Biochemist: Which surface does this nanobody cover on its target, a DUF2188 domain-containing protein from a Deltaproteobacteria bacterium?
The target sequence is: MPEIKARIFEGHKFMWDGKEYPDQEQALKALKAYQEQNFEAKLVEEEGIFHIYTRRLVKEVVVEGKS
The starting nanobody is: QVQLVESGGGPVEAGGSLRLSCAASGRTSSIKLVAWFRQAPGKEREFLSVLLWSGIPISIADSVKGRFTMSRDPAKITVYLQMNGLKPEDTAVYYCAAKRKLEISTRYTPSEFDDWGQGTQVTVSS

Predicted starting complex, target first:
Amino acid sequence: MPEIKARIFEGHKFMWDGKEYPDQEQALKALKAYQEQNFEAKLVEEEGIFHIYTRRLVKEVVVEGKS
Amino acid sequence: QVQLVESGGGPVEAGGSLRLSCAASGRTSSIKLVAWFRQAPGKEREFLSVLLWSGIPISIADSVKGRFTMSRDPAKITVYLQMNGLKPEDTAVYYCAAKRKLEISTRYTPSEFDDWGQGTQVTVSS
């Protein structure tokens, strides 16, 4: 695996979580966990291996507010 | 090109049920994800639910969880949205959308989808 740690999705930078998921079920479970931790995440299949790229979401209780 | 046509909308009383259909045609082998969105008057399109084209459920919006169920008949090129316990706030145009890249997200926006149907109107009377 090359050291490519980031990808752009919809104009935003996402960081690879560093894991190679062997099947879709495991990858989907991890994706749901990121959603529950207030990350935006993308799951992609690359050459039969699933990768998850994440971006931290800003909480609405932050003074500046972001969406 | 993928063409999507929604049907099954119409008037319904509050508490009632409807099943929407989305018929796909054209290069349907290019479809990776399929989703339902809706747009109420004066509002932006709202994500409701998404499946893998294989029929595996991925996500459903909290606002409709427990009331709406998305499914696909693998023997047909048709996707369904079963809507139960309908409320006046569910009044909207419902859209079917397809994505040609296998990119599964924790949230979805309309700009991520490549092909869109023309929509079907659902009107829930009180």

Structural biologist: It covers a strand edge and a neighboring helix. Numbering runs sequentially along each chain, with no antibody scheme. The binder's CDR3 residues 102 to 107 lie along target residues 40 to 45, pairing backbones with Ala41 and Leu43 and reaching Leu28, Leu31 and Gln35 on the helix. Every structure and binding outcome here is computed rather than measured.

Biochemist: Does the I104V variant still hold onto the target as well as before?

Structural biologist: No, it is predicted to hold on less well. The binder's Ile104 packs against target Leu28, Leu31 and Leu43. Valine is one carbon shorter and may fill that hydrophobic patch less well in this setting, but the variant has no reliable pose to confirm it.

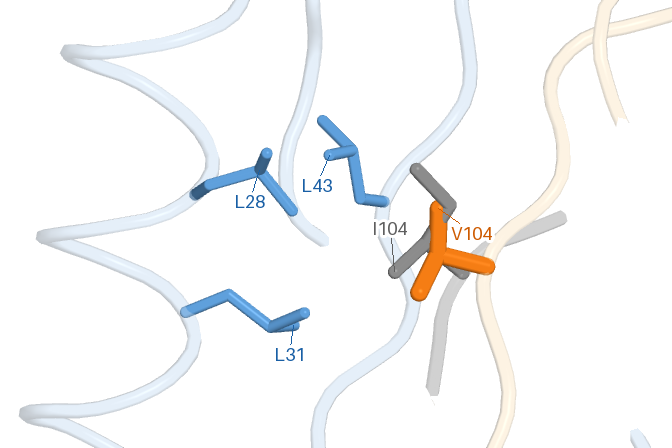
I104V near target Leu28, Leu31 and Leu43, with the old side chain gray, the new one orange and target residues blue. Throughout, dashed lines are the polar contacts of just the one model drawn; only those that persist from model to model count as bonds in the text.

Biochemist: What does R107Y do to binding?

Structural biologist: It weakens predicted binding. The binder's Arg107 forms a salt bridge with target Glu40, although it also sits near the like-charged Arg55. Tyrosine brings a rigid ring and no charge. With its placement uncertain, I can't tell which difference matters.

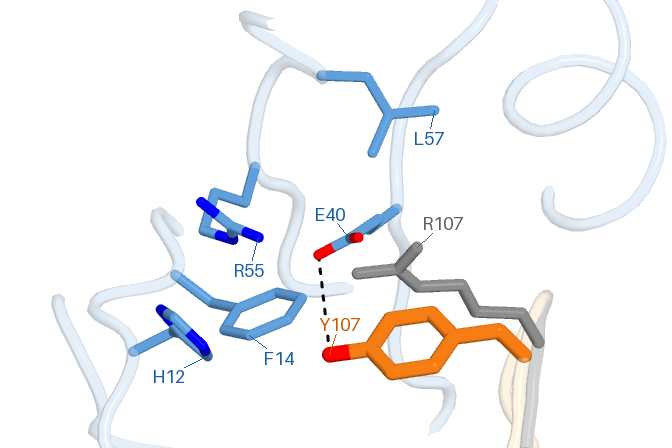
R107Y near target Glu40, Arg55 and Leu57.

Biochemist: How does E112R look for binding?

Structural biologist: Poor; modelled binding deteriorates. The binder's Glu112 lies between opposite target charges, forming a salt bridge with Lys42 while pressing against Glu10. Arginine may simply trade one repulsion for another, though no dependable pose emerges.

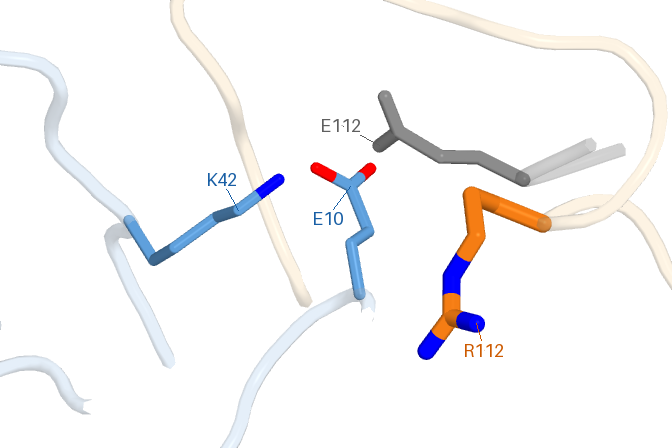
E112R beside target Glu10 and Lys42.

Biochemist: Does E103Y/R107Q hold on as well as the starting design?

Structural biologist: No, the prediction is weaker, with no settled pose. The binder's Glu103 rests on target Phe9 and Val44, where tyrosine adds bulk, and glutamine at 107 cannot form the Glu40 salt bridge. Either mutation could be responsible.

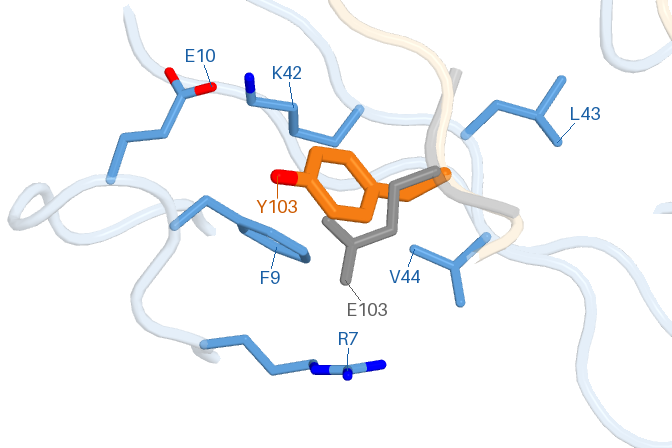
E103Y near target Phe9, Lys42 and Val44.

Biochemist: What does S105D/R107K do?

Structural biologist: It lowers predicted binding. The binder's Ser105 hydrogen-bonds to target Lys42 and packs against it. Aspartate could in principle pair with that lysine, and lysine at 107 keeps a positive charge for Glu40, but the variant can't be placed well enough to show either pairing.

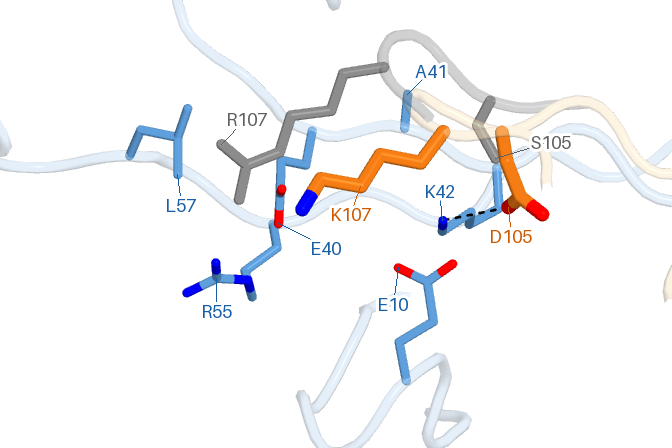
S105D/R107K near target Glu40, Lys42 and Arg55.

Biochemist: How does T106S/R107K look?

Structural biologist: Poor; computed binding falls and the pose is unresolved. The binder's Thr106 packs on target Leu31, Gln35 and Ala41, and hydrogen-bonds with the latter two. Serine keeps the hydroxyl but drops the methyl, which may cost packing. Lys107 appears here as well, so the blame can't be assigned.

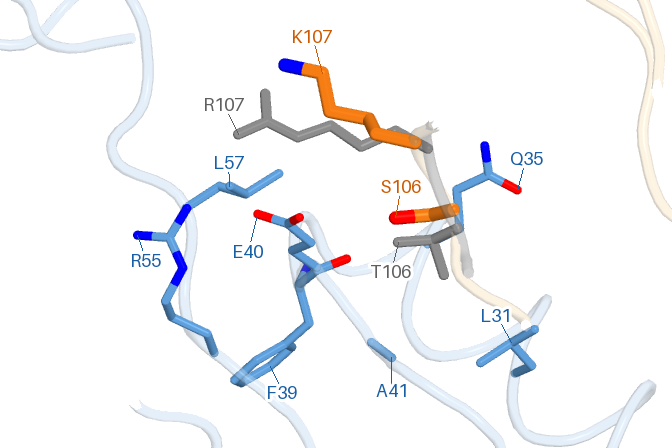
T106S/R107K laid onto the earlier design's pose, near target Leu31, Gln35, Glu40 and Ala41.

Biochemist: Does E103K/E112T keep its hold?

Structural biologist: It is expected to hold less well, and has no trustworthy pose. Lysine reverses the charge of the binder residue lying on target Phe9 and Val44, while threonine shortens the one reaching Glu10 and Lys42. Their effects can't be separated. The starting design remains the current lead.

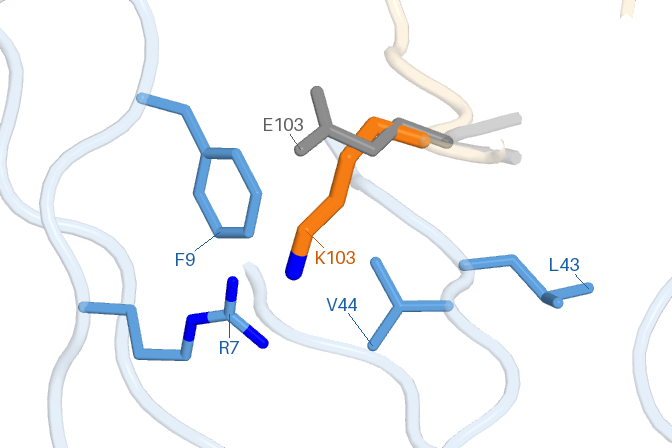
E103K laid onto the earlier design's pose, near target Arg7, Phe9 and Val44.

Biochemist: What does L102F/I104V do to binding?

Structural biologist: It greatly strengthens predicted binding. The binder's Leu102 packs only on target Glu45, whereas Phe102 also reaches Phe50. Val104 keeps Leu31, Leu43 and the backbone hydrogen bond to Leu43. It gives up Leu28, which the binder's CDR2 residue Ile58 now covers, and Glu103 gains contact with target Lys42.

Since I104V alone fares worse, adding phenylalanine is what turns it around, plausibly through aromatic packing. Whether valine beats isoleucine alongside Phe102 is untested. Both mutations carry forward into the current lead.

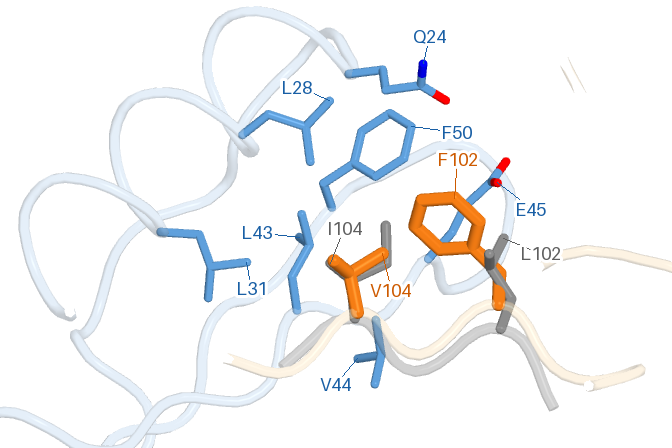
L102F/I104V near target Leu28, Leu31, Leu43, Glu45 and Phe50.

Biochemist: How does V104S/T106V look on that background?

Structural biologist: Very poor; predicted binding drops sharply, leaving no credible pose. Serine puts a polar group where the binder's Val104 meets target Leu31 and Leu43. Valine at 106 keeps threonine's shape but lacks the hydroxyl that bonds to the target's Ala41 backbone. Either mismatch could be costly.

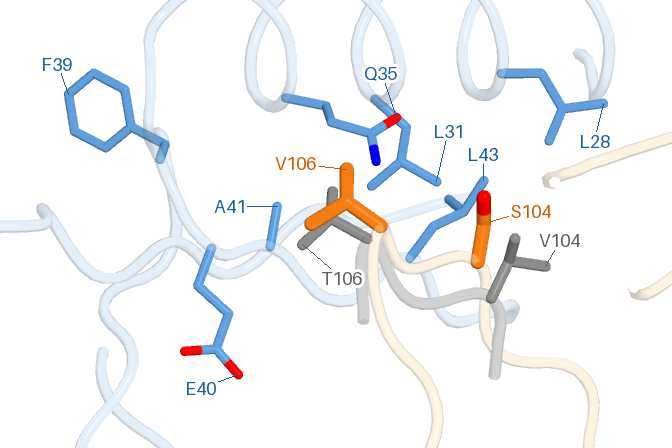
V104S/T106V laid onto the earlier design's pose, near target Leu31, Gln35, Ala41 and Leu43.

Biochemist: Does V104Y/S105N hold on as well as the current lead?

Structural biologist: No, its modelled hold is far weaker. Tyrosine may be too large for valine's place among the target leucines, and asparagine may disturb the hydrogen bond from binder Ser105 to target Lys42. Without a firm pose, both remain inferences.

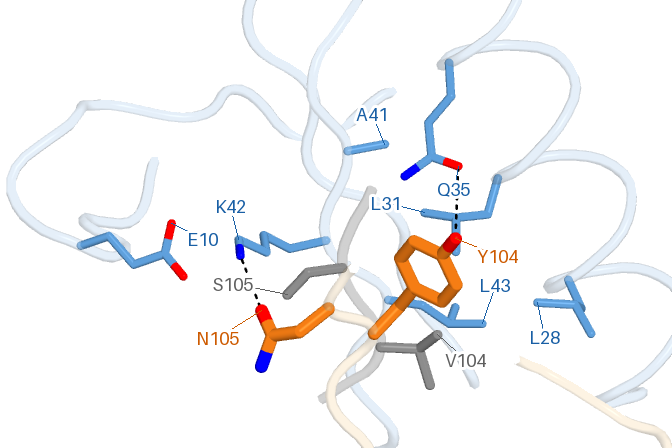
V104Y/S105N near target Leu28, Leu31, Lys42 and Leu43.

Biochemist: What does E103I/R107S do?

Structural biologist: Nothing notable; predicted binding holds steady. The binder's Ile103 packs on target Phe9, Lys42 and Val44 just as glutamate does, without the like charge near Glu10. In the current lead Arg107 only grazes target Glu40, Lys42 and Leu57, and serine still brushes the first two. Neither charge seems essential here, although opposing effects could cancel. The lead is unchanged.

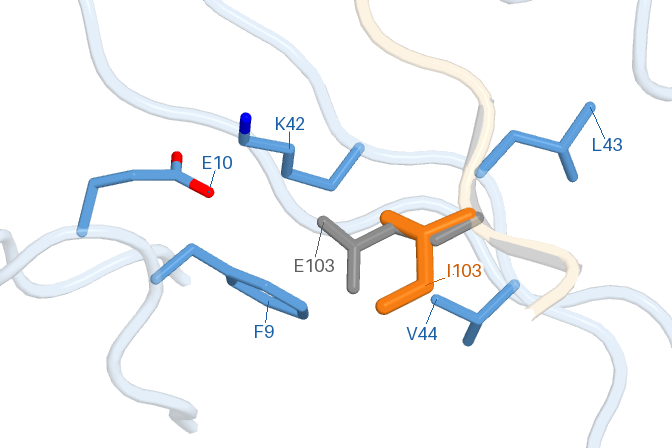
E103I near target Phe9, Glu10, Lys42 and Val44.

Biochemist: How does E103S/V104A look?

Structural biologist: Very poor; computed binding deteriorates markedly. The binder's Ser103 makes no lasting target contact, and Ala104 keeps its packing and backbone bond with target Leu43 but loses Leu31. The losses spread: Phe102 leaves target Phe50, Thr106 loses its backbone bond to Gln35, and Glu112 stops packing on Glu10.

New hydrogen bonds, from binder Ile60 to target Gln35 and binder Ser105 to target Ala41, don't make up for it. Shrinking both side chains probably leaves the loop poorly seated.

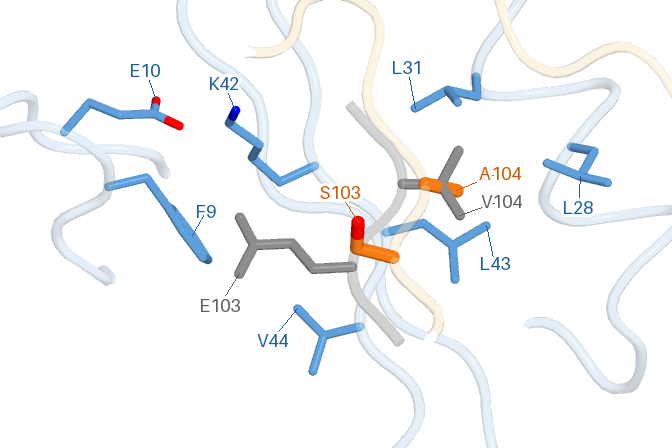
E103S/V104A near target Phe9, Leu31, Lys42, Leu43 and Val44.

Biochemist: Does V104W/T106V hold on as well as before?

Structural biologist: No, it is predicted to hold far less well, and its position is uncertain. Tryptophan could crowd target Leu31 and Leu43, while Val106 again removes the hydroxyl that bonds to Ala41. Neither mutation is tested alone.

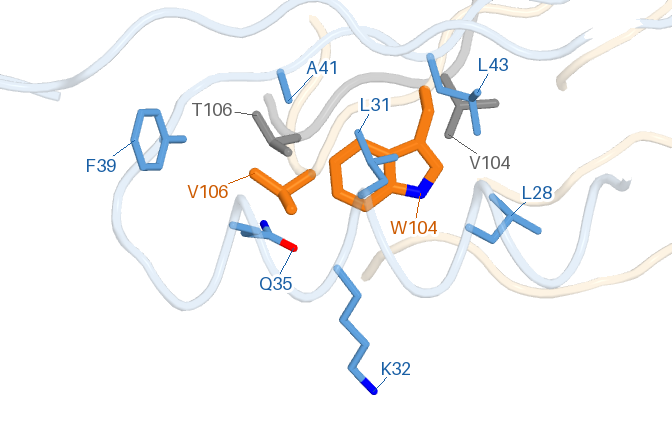
V104W/T106V laid onto the earlier design's pose, near target Leu28, Leu31, Gln35, Ala41 and Leu43.

Biochemist: What does I56N/S105E do?

Structural biologist: It severely weakens modelled binding. The binder's Ile56, in CDR2, only skims target Gln24 and Leu28, and asparagine makes that spot polar. Glutamate replaces Ser105's short link to target Lys42 with a longer, charged side chain. No convincing pose results, so the contacts leave the size of the loss unexplained.

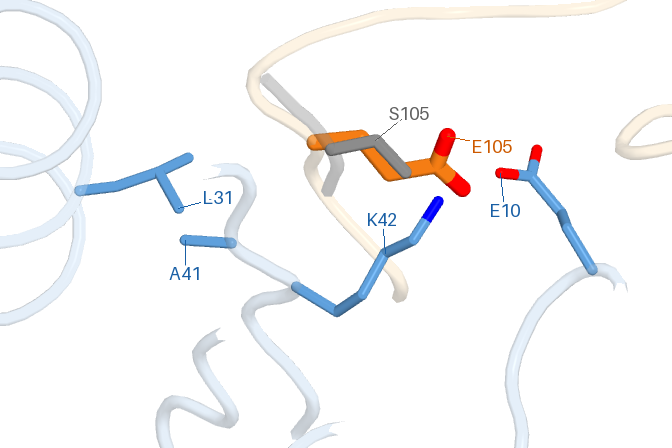
S105E near target Glu10, Ala41 and Lys42.

Biochemist: How does E112Q look?

Structural biologist: Promising: predicted binding improves. The binder's Gln112 gives up the salt bridge with target Lys42, but still packs on Glu10 and now hydrogen-bonds to it. An amide is about the size of a carboxylate and can donate hydrogen bonds, so turning repulsion into attraction apparently outweighs the lost bridge. Unlike arginine, it also brings no positive charge toward Lys42. This variant becomes the current lead.

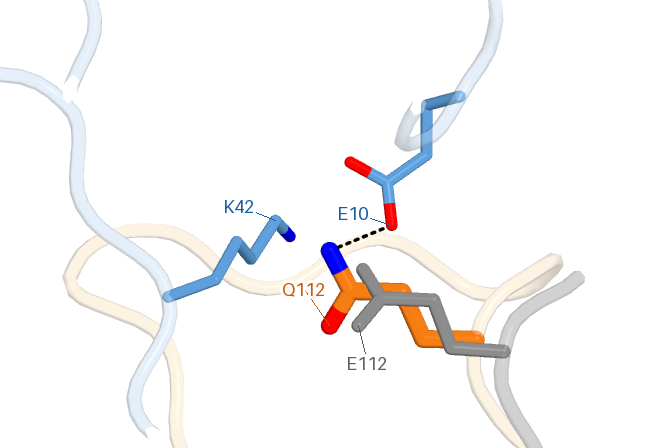
E112Q beside target Glu10 and Lys42.

Biochemist: Does F102L/V104L hold on as well as that lead?

Structural biologist: No, its predicted hold is much weaker. In the lead, the binder's Phe102 packs on target Val44, Glu45 and Phe50, while leucine makes only glancing contacts there. Val104 now meets target Leu28, Leu31 and Leu43; Leu104 keeps the backbone bond but misses Leu31. The result fits a need for the ring at 102, though leucine's different branching at 104 may contribute.

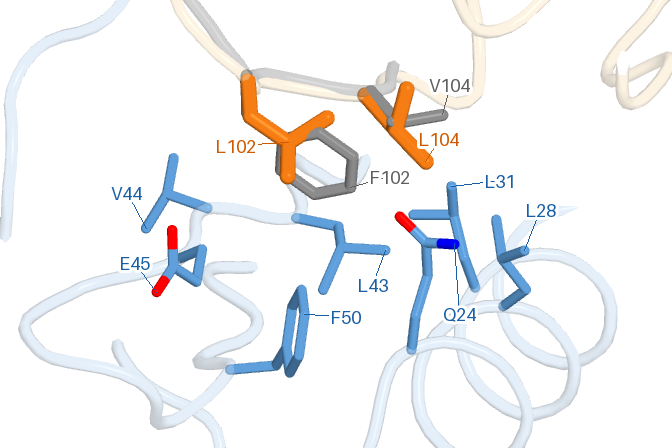
F102L/V104L near target Leu28, Leu31, Leu43, Val44, Glu45 and Phe50.

Biochemist: Which design comes out best overall?

Structural biologist: L102F/I104V/E112Q, which has a confidently modelled interface and is predicted to bind far better than the start.
Its sequence is: QVQLVESGGGPVEAGGSLRLSCAASGRTSSIKLVAWFRQAPGKEREFLSVLLWSGIPISIADSVKGRFTMSRDPAKITVYLQMNGLKPEDTAVYYCAAKRKFEVSTRYTPSQFDDWGQGTQVTVSS

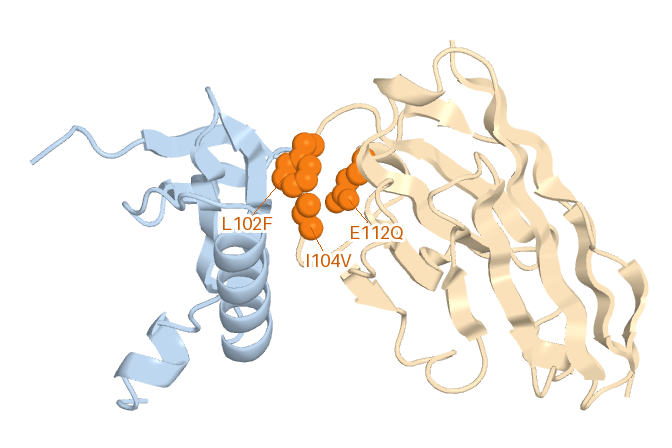
The whole final complex, with the target pale blue, the binder pale orange and the side chains that differ from the start as orange spheres.

Biochemist: So what does this target want from a binder?

Structural biologist: The predictions favor a CDR3 that pairs its backbone with target Ala41 and Leu43, with phenylalanine at binder position 102 against target Val44, Glu45 and Phe50. Alongside that ring, they favor a compact, branched hydrophobe such as valine at 104, among target Leu28, Leu31 and Leu43, with binder Ile58 also covering Leu28. At 112 they favor a neutral amide facing target Glu10 over glutamate or arginine.

They also favor keeping binder Ser105 for target Lys42, and Thr106 for Leu31, Gln35 and Ala41, though these are only ever changed with other residues. Position 103 seems to need enough side chain to cover target Phe9 and Val44, and glutamate or isoleucine can do so. Arg107 forms a salt bridge with target Glu40 in the final model, yet serine is tolerated there alongside Ile103. The things to avoid, on evidence from paired mutations, are tiny, polar or bulky aromatic residues at 104, acidic ones at 105, and loss of either the methyl or the hydroxyl at 106.